# Nanobody edits against a sigma-70 region 2 domain

The target is an RNA polymerase sigma-70 region 2 domain-containing protein from the FCB group.

Target sequence: MDTVSRGVLLNLELHDAQLVSAVLAGDRSAYDVLRRRYKNLVYGVALSLIEGFDDAESAAQESFVQAYLTLDRLENPDRFGAWVNGICCNISRM

Starting nanobody, numbered sequentially along the chain: QVQLVESGGGLAQAGGSLRLSCAASGRTSDSYAMAWFRQPPGKEREFVAAGRWSRGRIYYADSVKGRFTISRDNAKNTVYLQMNSLKPEDTAVYYCAAYDVGRTDSGAALTYWGQGTQVTVSS

In silico complex, binder last:
Amino acid sequence: MDTVSRGVLLNLELHDAQLVSAVLAGDRSAYDVLRRRYKNLVYGVALSLIEGFDDAESAAQESFVQAYLTLDRLENPDRFGAWVNGICCNISRM
Amino acid sequence: QVQLVESGGGLAQAGGSLRLSCAASGRTSDSYAMAWFRQPPGKEREFVAAGRWSRGRIYYADSVKGRFTISRDNAKNTVYLQMNSLKPEDTAVYYCAAYDVGRTDSGAALTYWGQGTQVTVSS
Repeated sequence: MDTVSRGVLLNLELHDAQLVSAVLAGDRSAYDVLRRRYKNLVYGVALSLIEGFDDAESAAQESFVQAYLTLDRLENPDRFGAWVNGICCNISRM
Repeated sequence: QVQLVESGGGLAQAGGSLRLSCAASGRTSDSYAMAWFRQPPGKEREFVAAGRWSRGRIYYADSVKGRFTISRDNAKNTVYLQMNSLKPEDTAVYYCAAYDVGRTDSGAALTYWGQGTQVTVSS
């Protein structure tokens, strides 16, 4: 098991709040865990709101980009999933 | 209101370099984050790079990491994408986006897009 795979496995056991704190402290690999954890949920929301499957993946990608750029605005770090889902809803309705 | 104009696109050879610029005009501030997306022929628009310099947040797609660098000028109104070691796969229309991260009503930042600039990389 390589170092990257081991780091991902260790982070998969962490709560959202621990991952959020790690990302804010500069650990970009913790963000990959958050993205993987919520990717399918966010994509499903985009699909339900966007007429055309081609734009849903782009909306999901944009949601995670915005979430990363504004992560310091997440007031309750245990609520990352609901928060990024809300970002996706807003992007999808635009 | 922010208006974005991309420039610097064109024809490059594989292994070459180009530098894209995104000039922002209108109501710009430190509360804006900037990103580059691209749309290859016949494919969906995909993320390339993003930055929020006031928070030290720089993020790259895996496909460009180590080859592309996003940066911002001292006046904070122009963002660049330095594209090195270009590949034919980098052929796309490149779009600049601005996110007003100070206005996150309903959880999403207001987003502005440029018109795009064509990059073509030949083998």

None of these binders was made or tested; all structures and binding effects are predictions.

## The CDR2 and CDR3 loops

Q: Should Y99H be considered a predicted gain-of-binding variant?

A: No, it is predicted to lose binding heavily. Binder Tyr99, in CDR3, rests against target Gln66 and Leu69. With histidine, no reliable complex emerges, perhaps because the smaller, more polar ring covers that surface poorly.

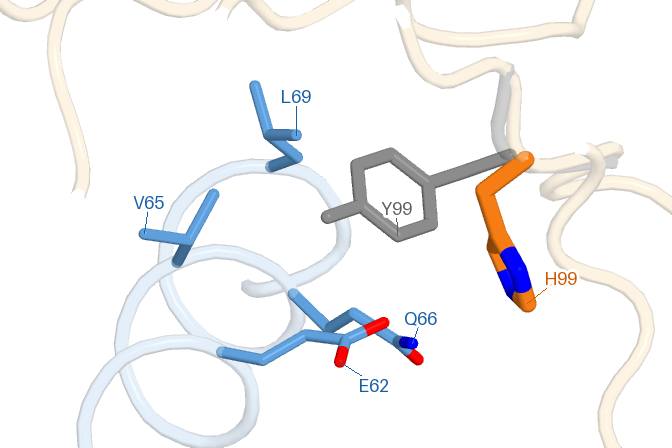
Y99H overlaid on the earlier pose near Gln66 and Leu69, with the old side chain gray, the new one orange and target residues blue. Only one of the repeated predictions is pictured each time, with dashes for its possible hydrogen bonds; only those that persist from model to model count as bonds in the text.

Q: With R52S, is the binder expected to become less sticky toward the target?

A: Yes, far less sticky. Binder Arg52, in CDR2, lies against target Leu69, hydrogen-bonds to its backbone and forms a salt bridge with Asp72. Serine is probably too short for these roles, and the binder's placement becomes uncertain.

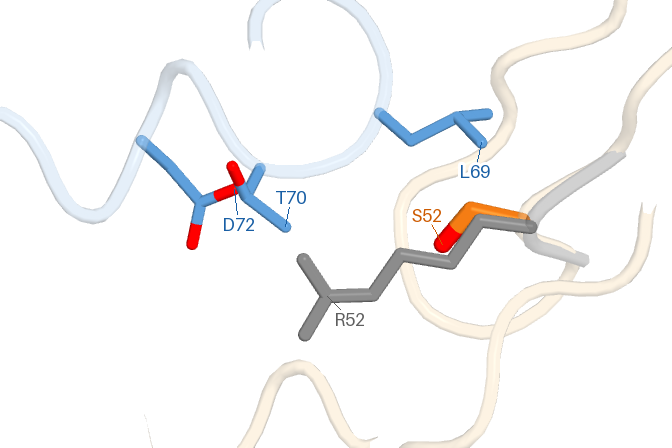
R52S beside target Leu69, Thr70 and Asp72.

Q: Predicted gain, loss or no change from V101F?

A: Gain. Binder Val101, in CDR3, touches target Thr70 and makes a backbone hydrogen bond to Arg73. Phenylalanine keeps both and also reaches Gln66 and Leu69, suggesting that its ring covers the helix better. This design becomes the running best.

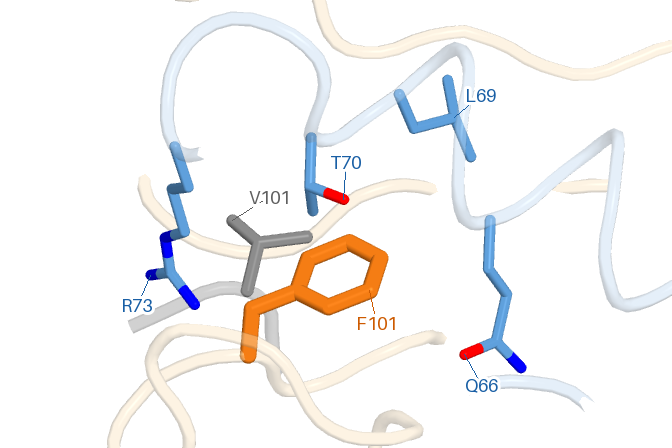
V101F with target Gln66, Leu69, Thr70 and Arg73.

Q: What is T111Y likely to do to binding?

A: Likely diminish it sharply. Binder Thr111, in CDR3, only grazes target Glu62 and Gln66. Tyrosine yields no dependable pose, possibly because there is no room for a ring.

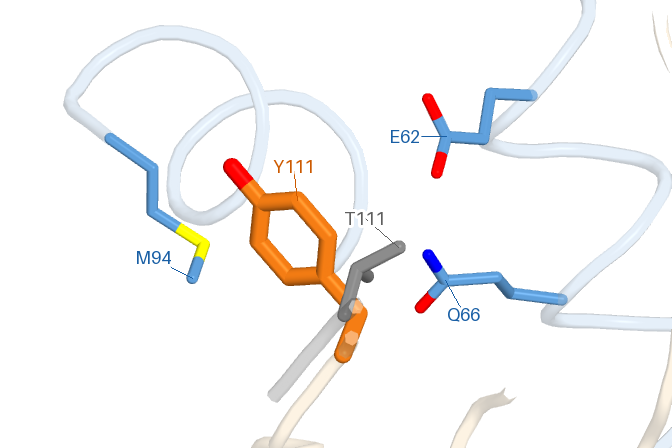
T111Y overlaid on the earlier pose, with target Glu62, Gln66 and Met94.

Q: True or false: relative to the running best, R55H is predicted to favor binding.

A: False; predicted binding is about the same. Binder Arg55, in CDR2, forms a salt bridge with target Asp72, which histidine merely brushes. That bridge appears dispensable, perhaps because other binder arginines also pair with Asp72. Arg55 stays.

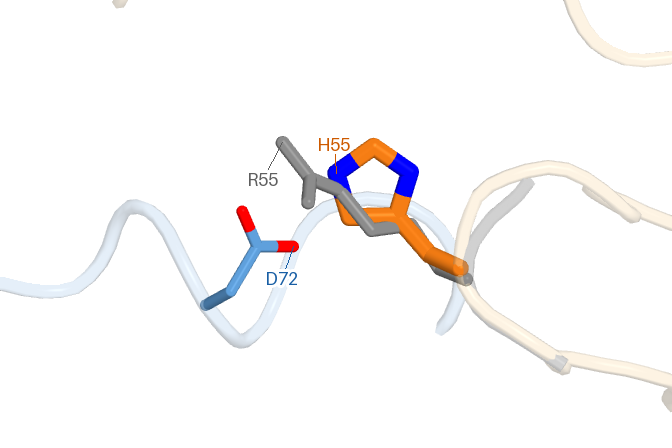
R55H next to target Asp72.

Q: How does Y99N look for predicted binding?

A: Very poor, with no convincing pose. In the running best, binder Tyr99 hydrogen-bonds to target Glu62 besides contacting Gln66 and Leu69. Asparagine, like histidine, is polar but shorter, so tyrosine's reach and broad ring seem to matter.

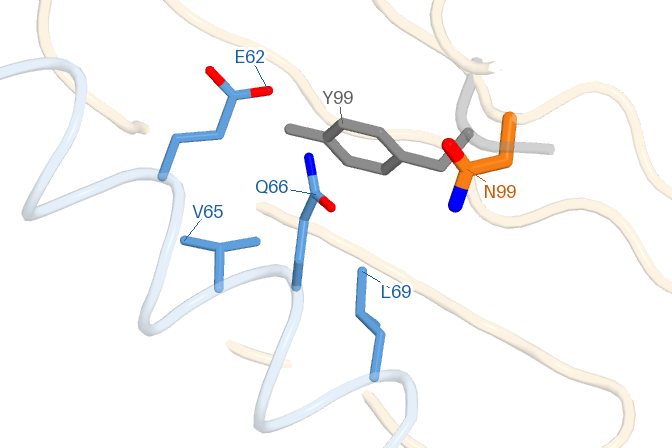
Y99N overlaid on the earlier pose, with target Glu62, Val65, Gln66 and Leu69.

Q: Should R52M be considered a predicted gain-of-binding variant?

A: No, it is roughly neutral. Methionine gives up binder Arg52's hydrogen bond and salt bridge but still lies against target Leu69, and it removes a positive charge near Arg73. Together with serine's result in the starting design, this suggests that length matters more than charge. The edit is not kept.

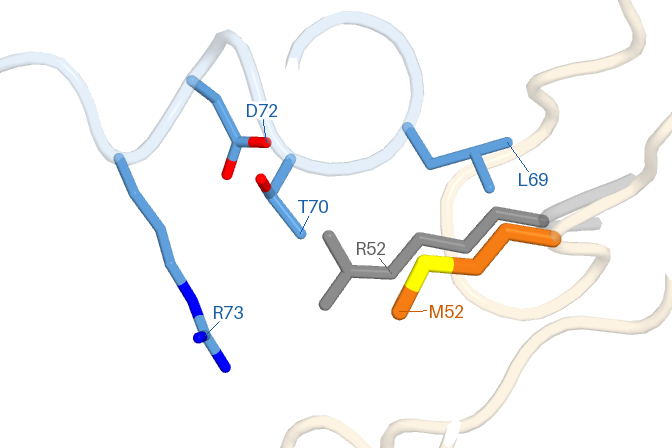
R52M with target Leu69, Thr70, Asp72 and Arg73.

## CDR3 near target Gln66 and Asn90

Q: With A109N, is the binder expected to become less sticky?

A: No, stickier. Binder Ala109 makes a backbone hydrogen bond to target Gln66, whereas asparagine only skims Met94. Despite some lost contacts, binder Gly102, Asp105 and Ser106 gain backbone hydrogen bonds to target Arg73, Trp83 and Asn90, respectively. The benefit may therefore come from a resettled loop. A109N joins V101F in the running best.

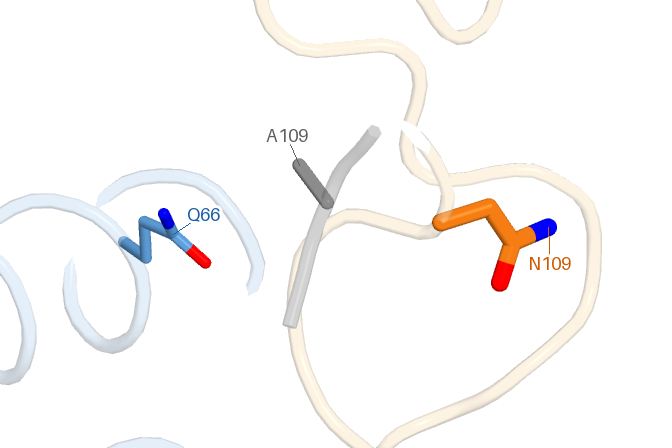
A109N near target Gln66.

Q: Predicted gain, loss or no change from S106A?

A: Essentially no change. Binder residue 106 bonds to target Asn90 through its backbone with either side chain, so the hydroxyl seems unnecessary. Ser106 stays.

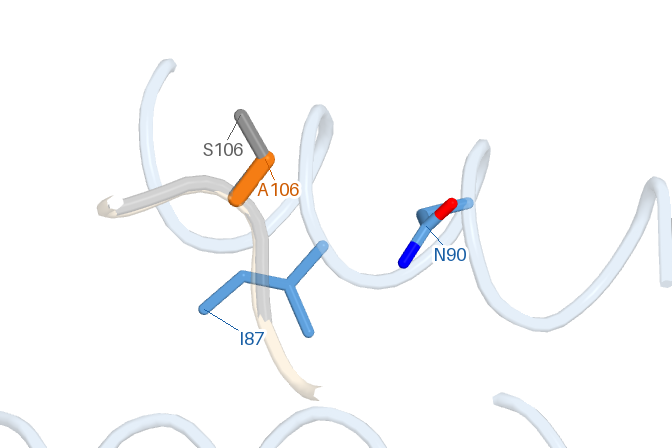
S106A beside target Ile87 and Asn90.

## Around target Leu69

Q: What is A33S likely to do to binding?

A: Likely diminish it greatly. Binder Ala33, in CDR1, lightly touches target Leu69, and serine leaves no trustworthy pose. A hydroxyl may be unwelcome beside leucine, though so faint a contact hardly explains the size of the effect.

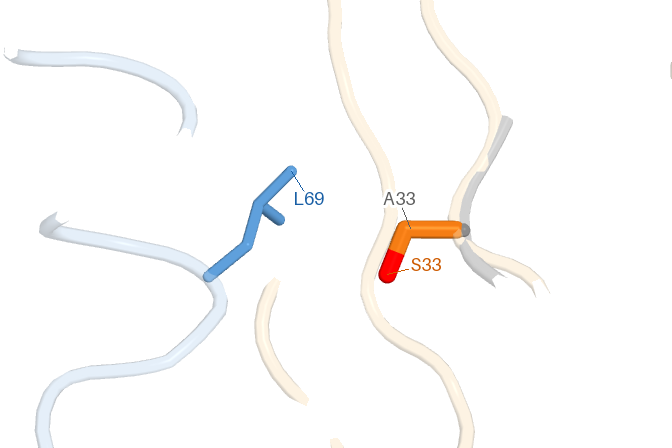
A33S overlaid on the earlier pose beside target Leu69.

Q: True or false: relative to the running best, F101W is predicted to favor binding.

A: False; it is predicted to disfavor binding strongly. Tryptophan keeps binder Phe101's contacts and adds a hydrogen bond to target Gln66. However, binder Gly102 and Thr104 lose their backbone bonds to target Arg73, and Asp105 loses its bond to Trp83. The larger ring may displace the loop.

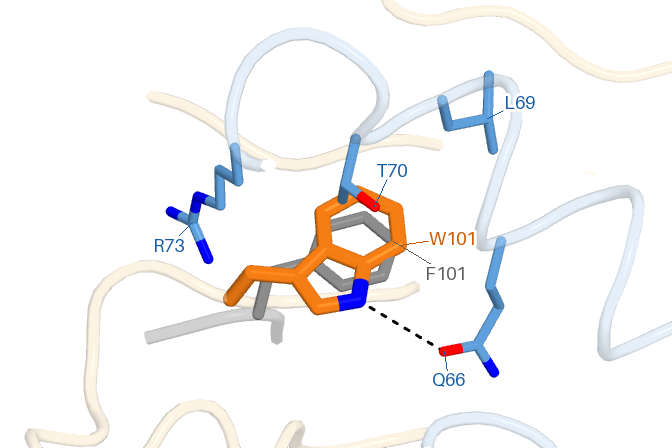
F101W with target Gln66, Leu69, Thr70 and Arg73.

Q: How does R57I look for predicted binding?

A: Promising: it improves. Binder Arg57, in CDR2, contacts target Tyr68 and Leu69 and forms a salt bridge with Asp72. Isoleucine keeps only the Tyr68 and Leu69 contacts. A compact nonpolar side chain plausibly suits that patch, while binder Arg52 and Arg55 still pair with Asp72. The running best is now R57I/V101F/A109N.

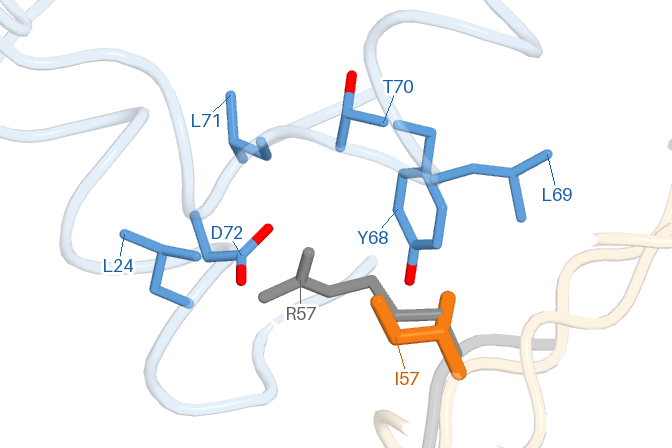
R57I near target Tyr68, Leu69 and Asp72.

## CDR3 along target Arg73, Trp83 and Asn90

Q: Should T104E be considered a predicted gain-of-binding variant?

A: No, it is about neutral. Glutamate keeps binder Thr104's backbone bond to target Arg73 but forms no salt bridge, despite the opposite charges. Thr104 stays.

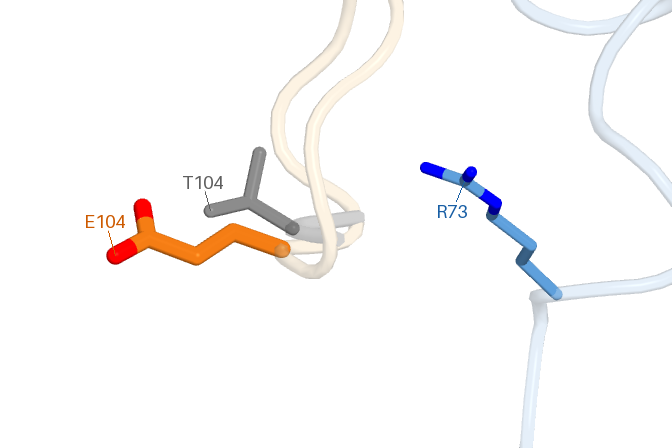
T104E beside target Arg73.

Q: With D105R, is the binder expected to become less sticky?

A: No, about equally sticky. Arginine preserves binder Asp105's backbone bond to target Trp83, adding a salt bridge with Glu75 and a hydrogen bond to Arg73's backbone. These bring no clear benefit, perhaps because water competes for them. The edit is not kept.

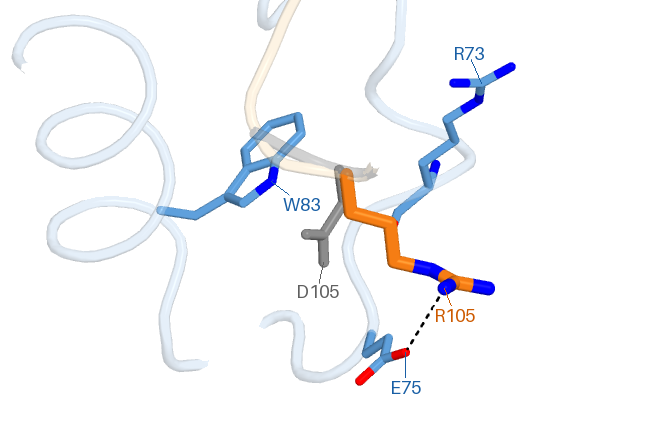
D105R with target Arg73, Glu75 and Trp83.

Q: Predicted gain, loss or no change from S106T?

A: No appreciable change. Like serine and alanine, threonine keeps the backbone bond to target Asn90, suggesting that any of these small side chains will do. The running best is unchanged.

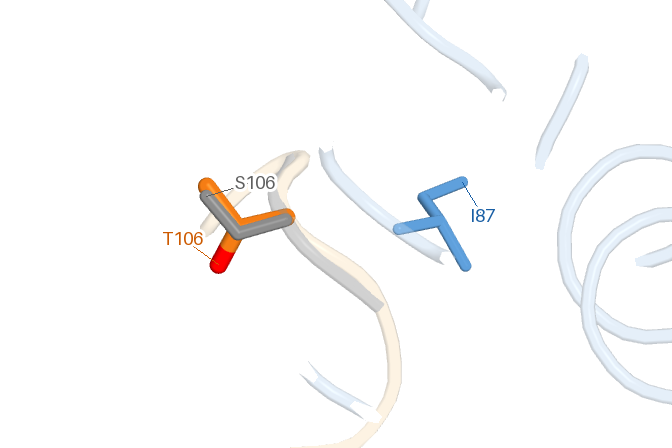
S106T near target Ile87.

Q: What is F101L likely to do to binding?

A: Likely diminish it, though less than tryptophan does. Leucine holds target Thr70 and Arg73 but loses binder Phe101's contacts with Gln66 and Leu69. The loop's neighboring backbone bonds to target Arg73 and Trp83 also disappear. With valine and leucine smaller and tryptophan larger, phenylalanine appears to fit best.

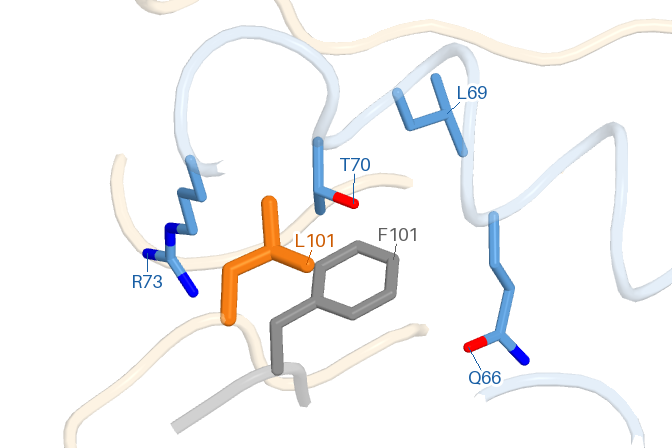
F101L with target Gln66, Leu69, Thr70 and Arg73.

Q: True or false: relative to the running best, D105T is predicted to favor binding.

A: False; predicted binding hardly moves. Threonine keeps binder Asp105's backbone bond to target Trp83 and adds contact with Arg73. Acidic, basic and neutral residues fare alike here, pointing to the backbone as what counts. Asp105 stays.

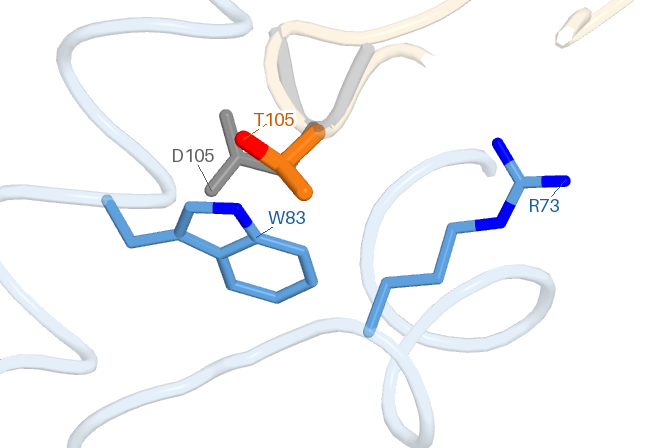
D105T with target Arg73 and Trp83.

## What the predictions favor

The best design overall is R57I/V101F/A109N, with a confidently modelled interface and far better predicted binding than the start.

Final sequence: QVQLVESGGGLAQAGGSLRLSCAASGRTSDSYAMAWFRQPPGKEREFVAAGRWSRGIIYYADSVKGRFTISRDNAKNTVYLQMNSLKPEDTAVYYCAAYDFGRTDSGANLTYWGQGTQVTVSS

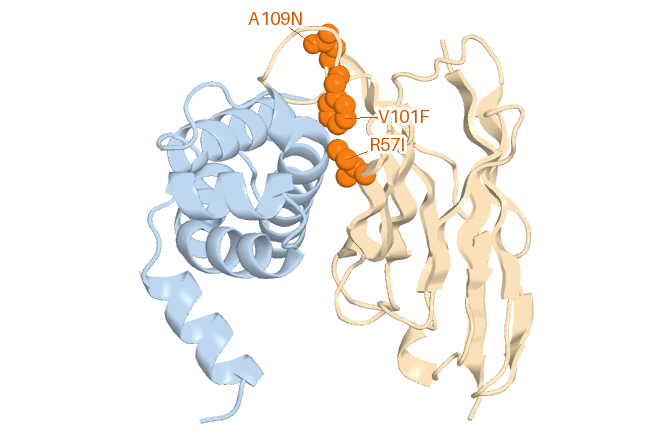
The final complex, with the target pale blue, the binder pale orange and side chains that differ from the start as orange spheres.

The predictions favor covering the target helix around Gln66, Tyr68, Leu69 and Thr70 with well-fitted, largely nonpolar side chains: tyrosine at binder position 99, phenylalanine at 101, isoleucine at 57, and a long residue, arginine or methionine, at 52. Binder Phe37, Phe47 and Tyr59 extend this surface over target Glu62 and Val65, though no edit probes them.

They also favor a CDR3 backbone that bonds to target Arg73, Trp83 and Asn90, as it does with Asn109. Positions 104 to 106 tolerate every side chain tried, and individual salt bridges to target Asp72 or Glu75 seem to add little.

The edits to avoid, by these predictions, are shorter polar residues at binder position 99, serine at 33 or 52, tyrosine at 111, and tryptophan or smaller aliphatic residues in place of Phe101.